# A nanobody against the helices of a DUF222 protein

The target, a DUF222 domain-containing protein from Actinomycetes: MPGAGYPEDAPLEDTMSTRADHGHELIPRPEPTPEALRAALAVVAPGRLTEMRAGKDEAFAKAVQWQSLSPVQSWVLLWARDIEIARRPDLSTRYVRARADLEHEDPLIAESALRDLGAVLDEAMNV

The starting nanobody, numbered sequentially rather than by antibody convention: QVQLVESGGGLVQAGDSLRLSCAASGRTFSYLYSGWFRQALGKEREFVAVIWSGSKFTYYTDSVKGRFTISRDNAKNTVYLQMNSLKPEDTAVYYCARRLQFDSPNFDGEESYDYWGQGTQVTVSS

Computed backbone of the complex, before any changes:
Amino acid sequence: MPGAGYPEDAPLEDTMSTRADHGHELIPRPEPTPEALRAALAVVAPGRLTEMRAGKDEAFAKAVQWQSLSPVQSWVLLWARDIEIARRPDLSTRYVRARADLEHEDPLIAESALRDLGAVLDEAMNV
Amino acid sequence: QVQLVESGGGLVQAGDSLRLSCAASGRTFSYLYSGWFRQALGKEREFVAVIWSGSKFTYYTDSVKGRFTISRDNAKNTVYLQMNSLKPEDTAVYYCARRLQFDSPNFDGEESYDYWGQGTQVTVSS
């Protein structure tokens, strides 16, 4: 996650306690609604806003076609997960590392990376 | 590359159960999603269920919730679809699919999946 490595450096002398909070958060966790997710994404990963909007349009079209809220619910779940990872540098660091190791030549490392990635995604989904 | 082979389809009566399997060959432990889709005669292919690799996340289309269960066995590189309380409306060719890329597309869209199996027929008679 570019830029996310720099912490919310507290103004002036007050950095030590923010570092230890529970894993630093760049923003509070948004409500799992389209508007709150869009607002959060605009802060943590604005370059993905076009992708988010296109996916929402597709999810809405499918919901009408299928007469079902399932596509909209899946869209919310996926973006809430990605925003959770992006807003928490501890999660984003683990995500990037696990992703890189999935292609490792050593199959033991690649298998471990898959488990690590799953753990990050489970934590981001907060179930 | 990755090859996916579905098995377990067949002809059953309404109320019966079937378990579909999707075995992958090749190097496949880097997938992000594994999903099931189905296509009834004369209809568009539709999403059924998804399971995330390495996590507890699963999701189902409304018409199968409570009846179908997706699961995985990573040691066997296999994903399953347990289908209980089958109805004639479940009659379709069932396809498994996998996404290997690490971006975040909608998991219920066909375009989000990189690899597809050949399909297995499930026919539910009344």
């Amino acid at each position: 996650m570019p830029g996310a490595g720099y912490p919310e450096d507290a103004p002036l002398e007050d950095t030590m306690s923010t570092r230890a909070d529970h894993g630093h958060e760049l923003i509070p966790r948004p409500e799992p609604t389209p508007e709150a997710l869009r607002a959060a994404l605009a802060v943590v990963a604005p370059g993905r806003l076009t992708e988010m909007r296109a996916g929402k349009d597709e999810a809405f079209a499918k919901a009408v076609q299928w007469q079902s809220l399932s596509p909209v619910q899946s869209w919310v779940l996926l973006w809430a997960r990605d925003i959770e990872i992006a807003r928490r540098p501890d999660l984003s660091t683990r995500y990037v590392r696990a992703r890189a190791d999935l292609e490792h030549e050593d199959p033991l490392i690649a298998e471990s990376a898959l488990r690590d990635l799953g753990a990050v995604l489970d934590e981001a989904m907060n179930v | 590359q990755v090859q996916l082979v579905e098995s377990g389809g067949g002809l059953v009566q309404a109320g019966d159960s079937l378990r579909l399997s999707c075995a992958a060959s090749g190097r496949t432990f880097s997938y992000l999603y594994s999903g099931w889709f189905r296509q009834a005669l004369g209809k568009e292919r539709e999403f059924v269920a998804v399971i995330w690799s390495g996590s507890k996340f699963t999701y189902y289309t409304d018409s199968v919730k409570g009846r179908f269960t997706i699961s995985r066995d990573n040691a066997k590189n296999t994903v399953y679809l347990q289908m209980n309380s089958l109805k004639p409306e479940d009659t379709a060719v069932y396809y498994c699919a996998r996404r290997l890329q690490f971006d975040s597309p909608n998991f219920d869209g066909e375009e989000s999946y990189d690899y597809w199996g050949q399909g297995t027929q499930v026919t539910v008679s009344s």

The site was mostly helical. The binder's CDR2 loop covered target Leu77, Leu121 and Met125, CDR3 reached target Ser74, Leu78 and Arg99, and the framework met target Gln65 through Ser70. All structures and binding effects described here came from computation, not experiment. Each mutant was made from, and compared with, the best design so far, the incumbent.

## Aromatic contacts and CDR3

In Y59F/F102Y, binder Tyr59 had hydrogen-bonded to target Gln73 and the Ser70 backbone, while binder Phe102 had rested against target Arg99. The pair was predicted to boost binding and became the incumbent. Phe59 lost those bonds but still lay along target Ser70, Gln73, Ser74 and Leu77, and Tyr102 added target Leu102 and Leu117. Broader nonpolar contact may have helped, though neither change was tested alone.

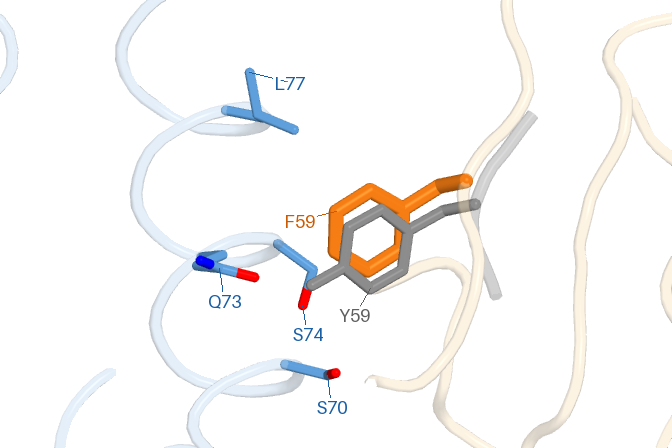
Y59F beside target Ser70, Gln73, Ser74 and Leu77, with the old side chain gray, the new orange and the target's residues blue. Throughout, dashed lines are the polar contacts of just the one model drawn; some don't hold up in repeat predictions, and the text doesn't count them.

L32D/F57Y altered binder Leu32, which grazed target Leu121, and Phe57, which lay against target Leu77 and Met125. The predicted loss was large, and the mutant could not be placed reliably. Either new polar group may have suited these greasy neighbors poorly.

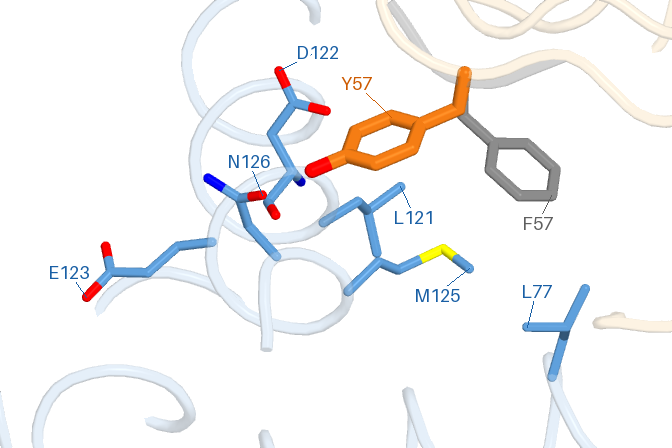
F57Y near target Leu77, Leu121, Asp122 and Met125.

D108P replaced binder Asp108, then hydrogen-bonded to target Ser74. It was predicted to diminish binding. Proline found no lasting partner and the binder shifted, its Trp52 leaving target Arg81 and Leu121 as its Pro105 met target Leu78 and Trp79. Proline's rigid backbone may have reshaped CDR3.

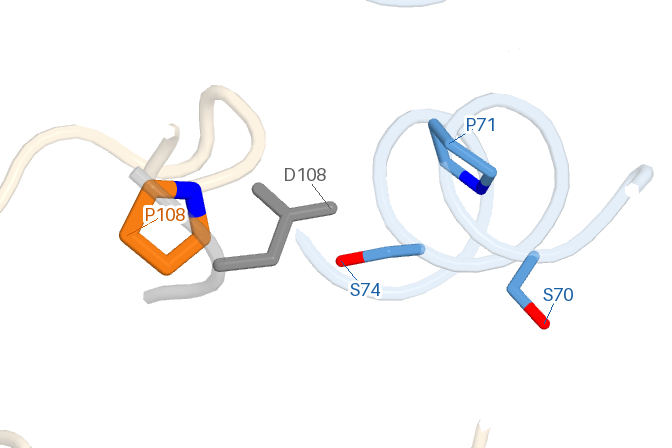
D108P beside target Ser70, Pro71 and Ser74.

D103Q/D108S changed the same aspartate along with binder Asp103, which brushed target Arg99. A predicted loss followed. Gln103 made no consistent contact, and Ser108 only skimmed target Pro71 and Ser74. Serine may have been too small, although either change could have been responsible.

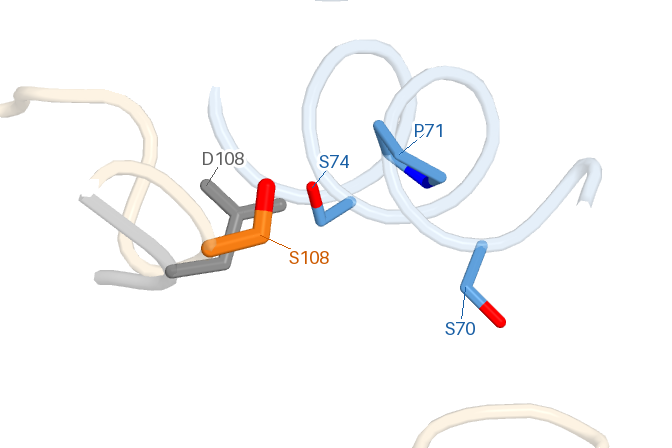
D108S beside target Ser70, Pro71 and Ser74.

In T28V/F107S, binder Thr28 had no regular partner, whereas Phe107 pressed against target Ser74. Predicted binding fell sharply, leaving no dependable bound structure. Loss of the contacting ring seemed the likelier cause, but it was not isolated.

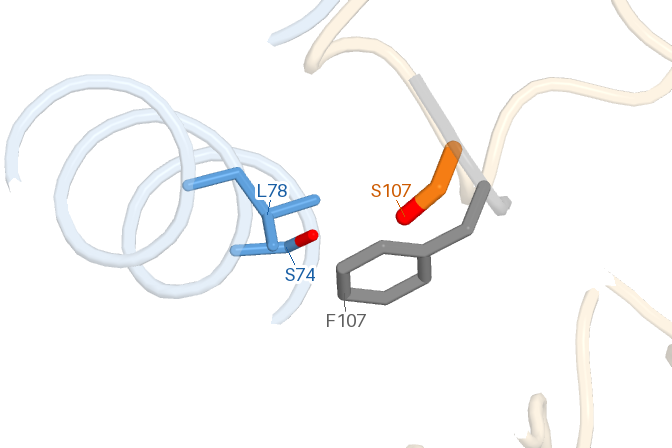
F107S with target Ser74 and Leu78.

D108V exchanged the aspartate bonded to target Ser74 for a branched, nonpolar residue. Predicted binding held about level, so the incumbent stayed. Val108 nestled against target Trp66 and Pro71, while binder Asp62 lost a hydrogen bond to target Ser70. Packing apparently could substitute for polar contact here.

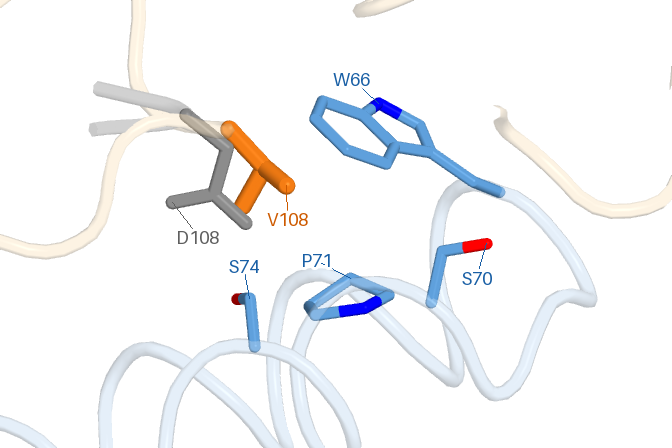
D108V among target Trp66, Ser70, Pro71 and Ser74.

## CDR1, CDR2 and the helix around target Leu114

S30R lengthened binder Ser30, which had just reached target Leu114. This brought a predicted gain and was carried forward. Arg30 hydrogen-bonded to the backbone of target Leu102 and touched target Ala110; elsewhere, binder Thr61 bonded to target Ser70. Arginine probably spanned a gap that serine could not.

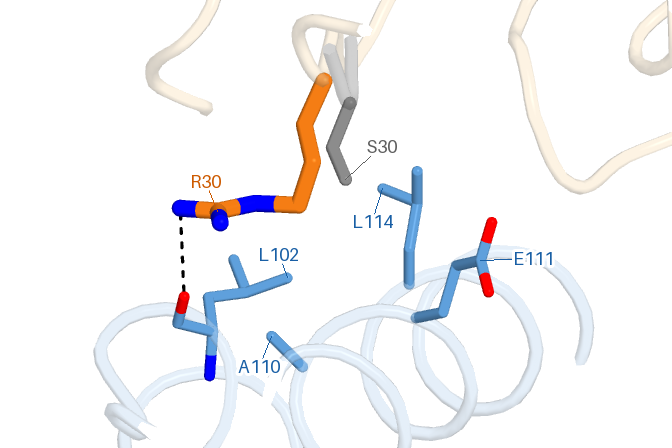
S30R near target Leu102, Ala110, Glu111 and Leu114.

R30L/F59T replaced that arginine together with the binder ring lying between target Ser70 and Leu77. The mutant was predicted to diminish binding greatly, and its placement was uncertain. Leucine's side chain cannot hydrogen-bond and threonine covers less surface than phenylalanine, so both may have contributed.

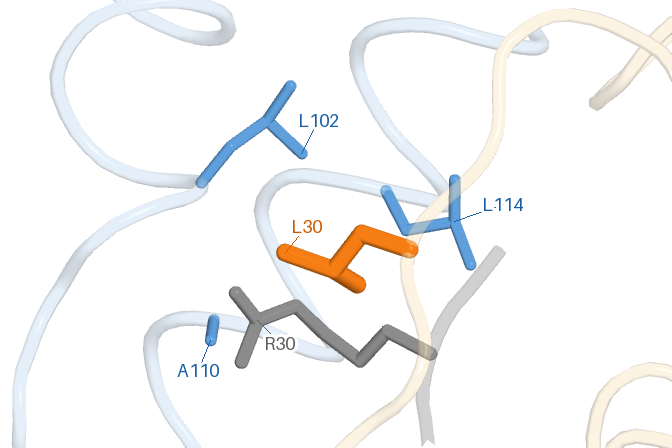
R30L near target Leu102, Ala110 and Leu114.

G54R gave a side chain to binder Gly54, previously in faint contact with target Arg115, Gly118, Ala119 and Asp122. Predicted to boost binding, it became the incumbent. Arg54 formed a salt bridge with target Glu111 and lay along target Leu114 and Arg115. These contacts presumably outweighed the like charge of Arg115, the loss of binder Arg30's hydrogen bond, and binder Trp52's withdrawal from target Arg81 and Met125.

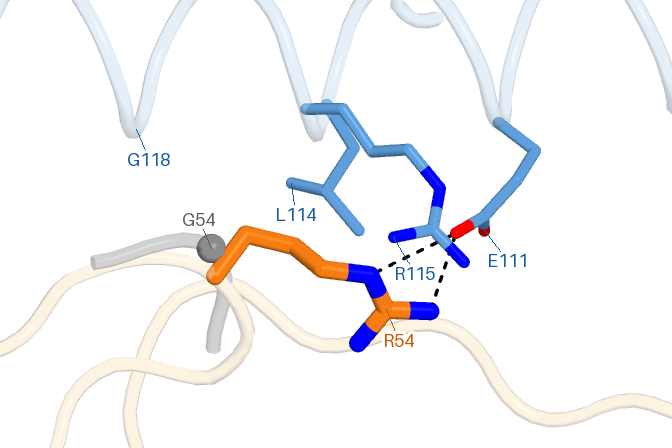
G54R with target Glu111, Leu114, Arg115 and Gly118.

Y31W enlarged binder Tyr31, at the edge of target Leu114. Predicted binding was essentially unchanged, and the change was not kept. Tryptophan also merely grazed that leucine, suggesting that its extra surface went unused.

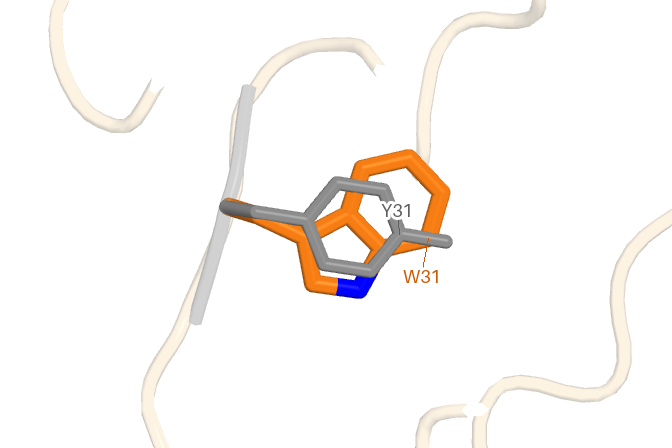
Y31W, with no target residue close enough to be drawn.

## CDR2 opposite target Asp122

In S53G/S55P, binder Ser53 had lightly touched target Leu114, and binder Ser55 had hydrogen-bonded to target Asp122. The result was a large predicted loss, without a trustworthy model of the complex. Proline could not donate that bond, and either change may have disturbed the turn.

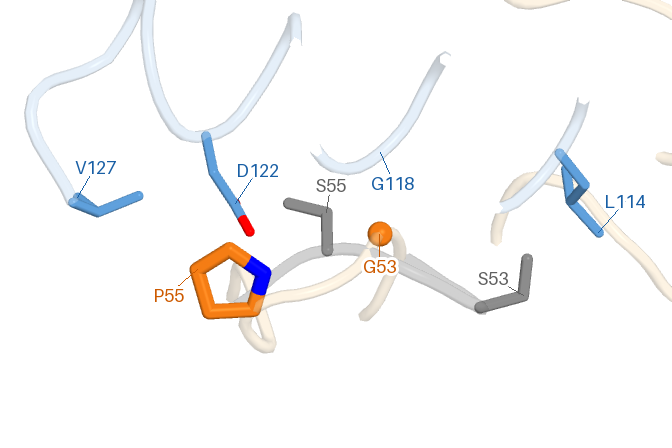
S53G/S55P with target Leu114, Gly118, Asp122 and Val127.

Y31N/K56S changed the peripheral binder Tyr31 and also Lys56, which leaned on target Asp122 and Val127 and made a backbone hydrogen bond with that aspartate. The pair was predicted to diminish binding. Asn31 remained marginal, while Ser56 kept the backbone bond and gained another to Asp122 but lost the packing. Lysine's long hydrocarbon stem may have been worth more, though an effect of Y31N could not be excluded.

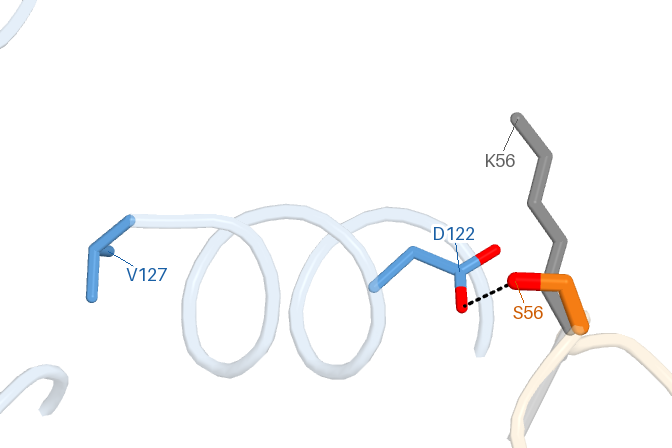
K56S beside target Asp122 and Val127.

## The surface around target Ser74 and Leu77

F59I put a branched chain in place of the binder ring covering target Ser70, Gln73, Ser74 and Leu77. A steep predicted loss resulted. The binder docked differently, with its Ile59 against target Trp66, Ser68, Ser70 and Pro71. Hydrophobicity alone seemed insufficient: a flat ring probably fitted this surface better, consistent with the earlier threonine mutant.

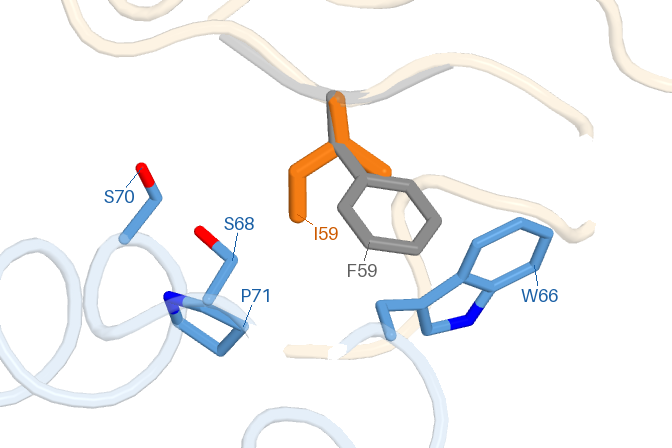
F59I with target Trp66, Ser68, Ser70 and Pro71.

In S104D/D108N, binder Ser104 had skirted target Arg81, Asp82 and Tyr95. Binder Asp108 by now had a salt bridge to target Lys62, besides contacting target Trp66 and Ser74. No clear gain or loss was predicted, and the incumbent remained. Asp104 formed a salt bridge with target Arg81, while Asn108 lost the one to Lys62, kept the Ser74 hydrogen bond and sat against target Trp66 and Pro71. One bridge may have offset the other.

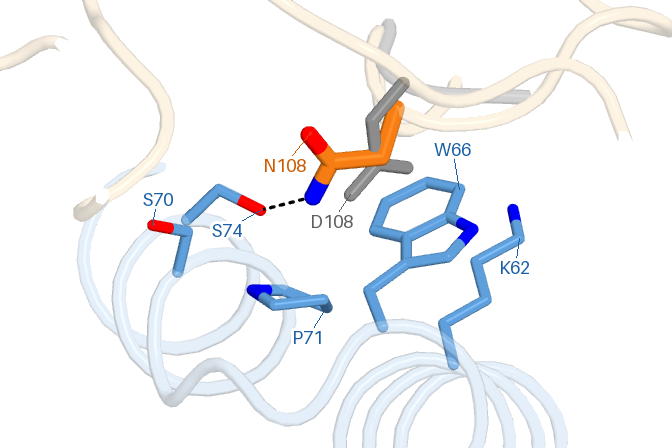
D108N among target Lys62, Trp66, Pro71 and Ser74.

S53A/F57R altered binder Ser53, beside target Leu114, and binder Phe57, on target Leu77 and Met125. It was predicted to diminish binding severely, and no convincing arrangement emerged. A charge on that nonpolar patch was a plausible cause, though the alanine's share was unknown.

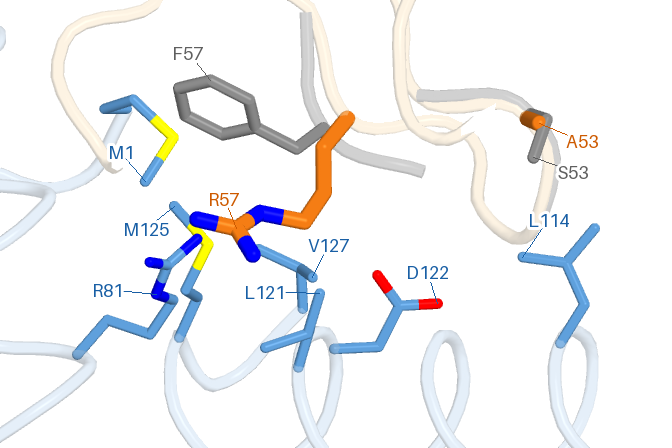
S53A/F57R near target Arg81, Leu114, Leu121 and Met125.

F57V changed only the ring on target Leu77 and Met125. The predicted loss was large, with the binder's position unresolved. Since valine is nonpolar too, phenylalanine's size and shape probably mattered as well as its chemistry.

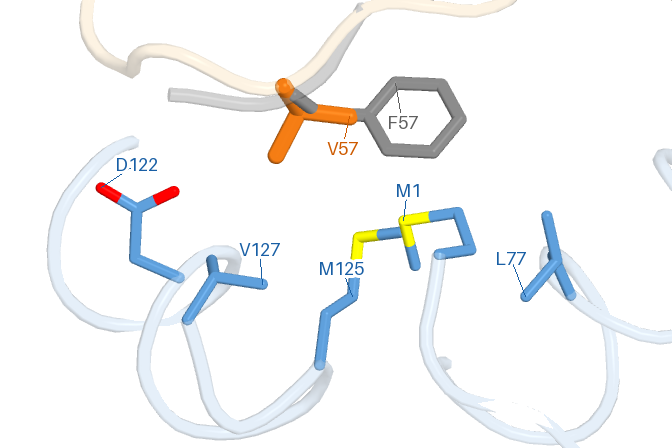
F57V near target Leu77, Asp122, Met125 and Val127.

## The whole interface

The best design carried S30R/G54R/Y59F/F102Y, a large predicted gain over the start: QVQLVESGGGLVQAGDSLRLSCAASGRTFRYLYSGWFRQALGKEREFVAVIWSRSKFTFYTDSVKGRFTISRDNAKNTVYLQMNSLKPEDTAVYYCARRLQYDSPNFDGEESYDYWGQGTQVTVSS

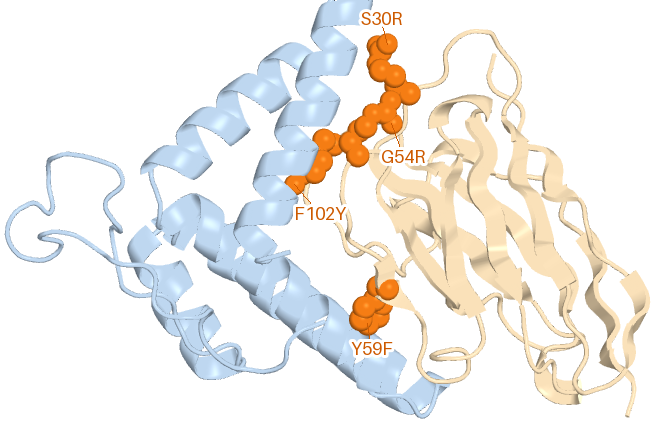
The final complex, with the target pale blue, the binder pale orange and the side chains that differ from the start as orange spheres.

The predictions favored aromatic rings against the target's helices: phenylalanine at binder position 57 for target Leu77 and Met125, at 59 for the stretch from target Ser70 to Leu77, and probably at 107 for target Ser74 and Leu78. Binder Tyr102 was favored jointly with Phe59. Near target Glu111 and Leu114, they favored long arginines at binder positions 30 and 54. Paired changes also suggested keeping binder Ser55 and Lys56 opposite target Asp122.

Binder position 108 was more permissive, accepting aspartate, valine or, alongside Asp104, asparagine. The predictions disfavored proline there and smaller aliphatic residues at 57 or 59. Less certainly, they also argued against polar groups at 57, serine at 107 or 108, and the glycine and proline pair in the CDR2 turn.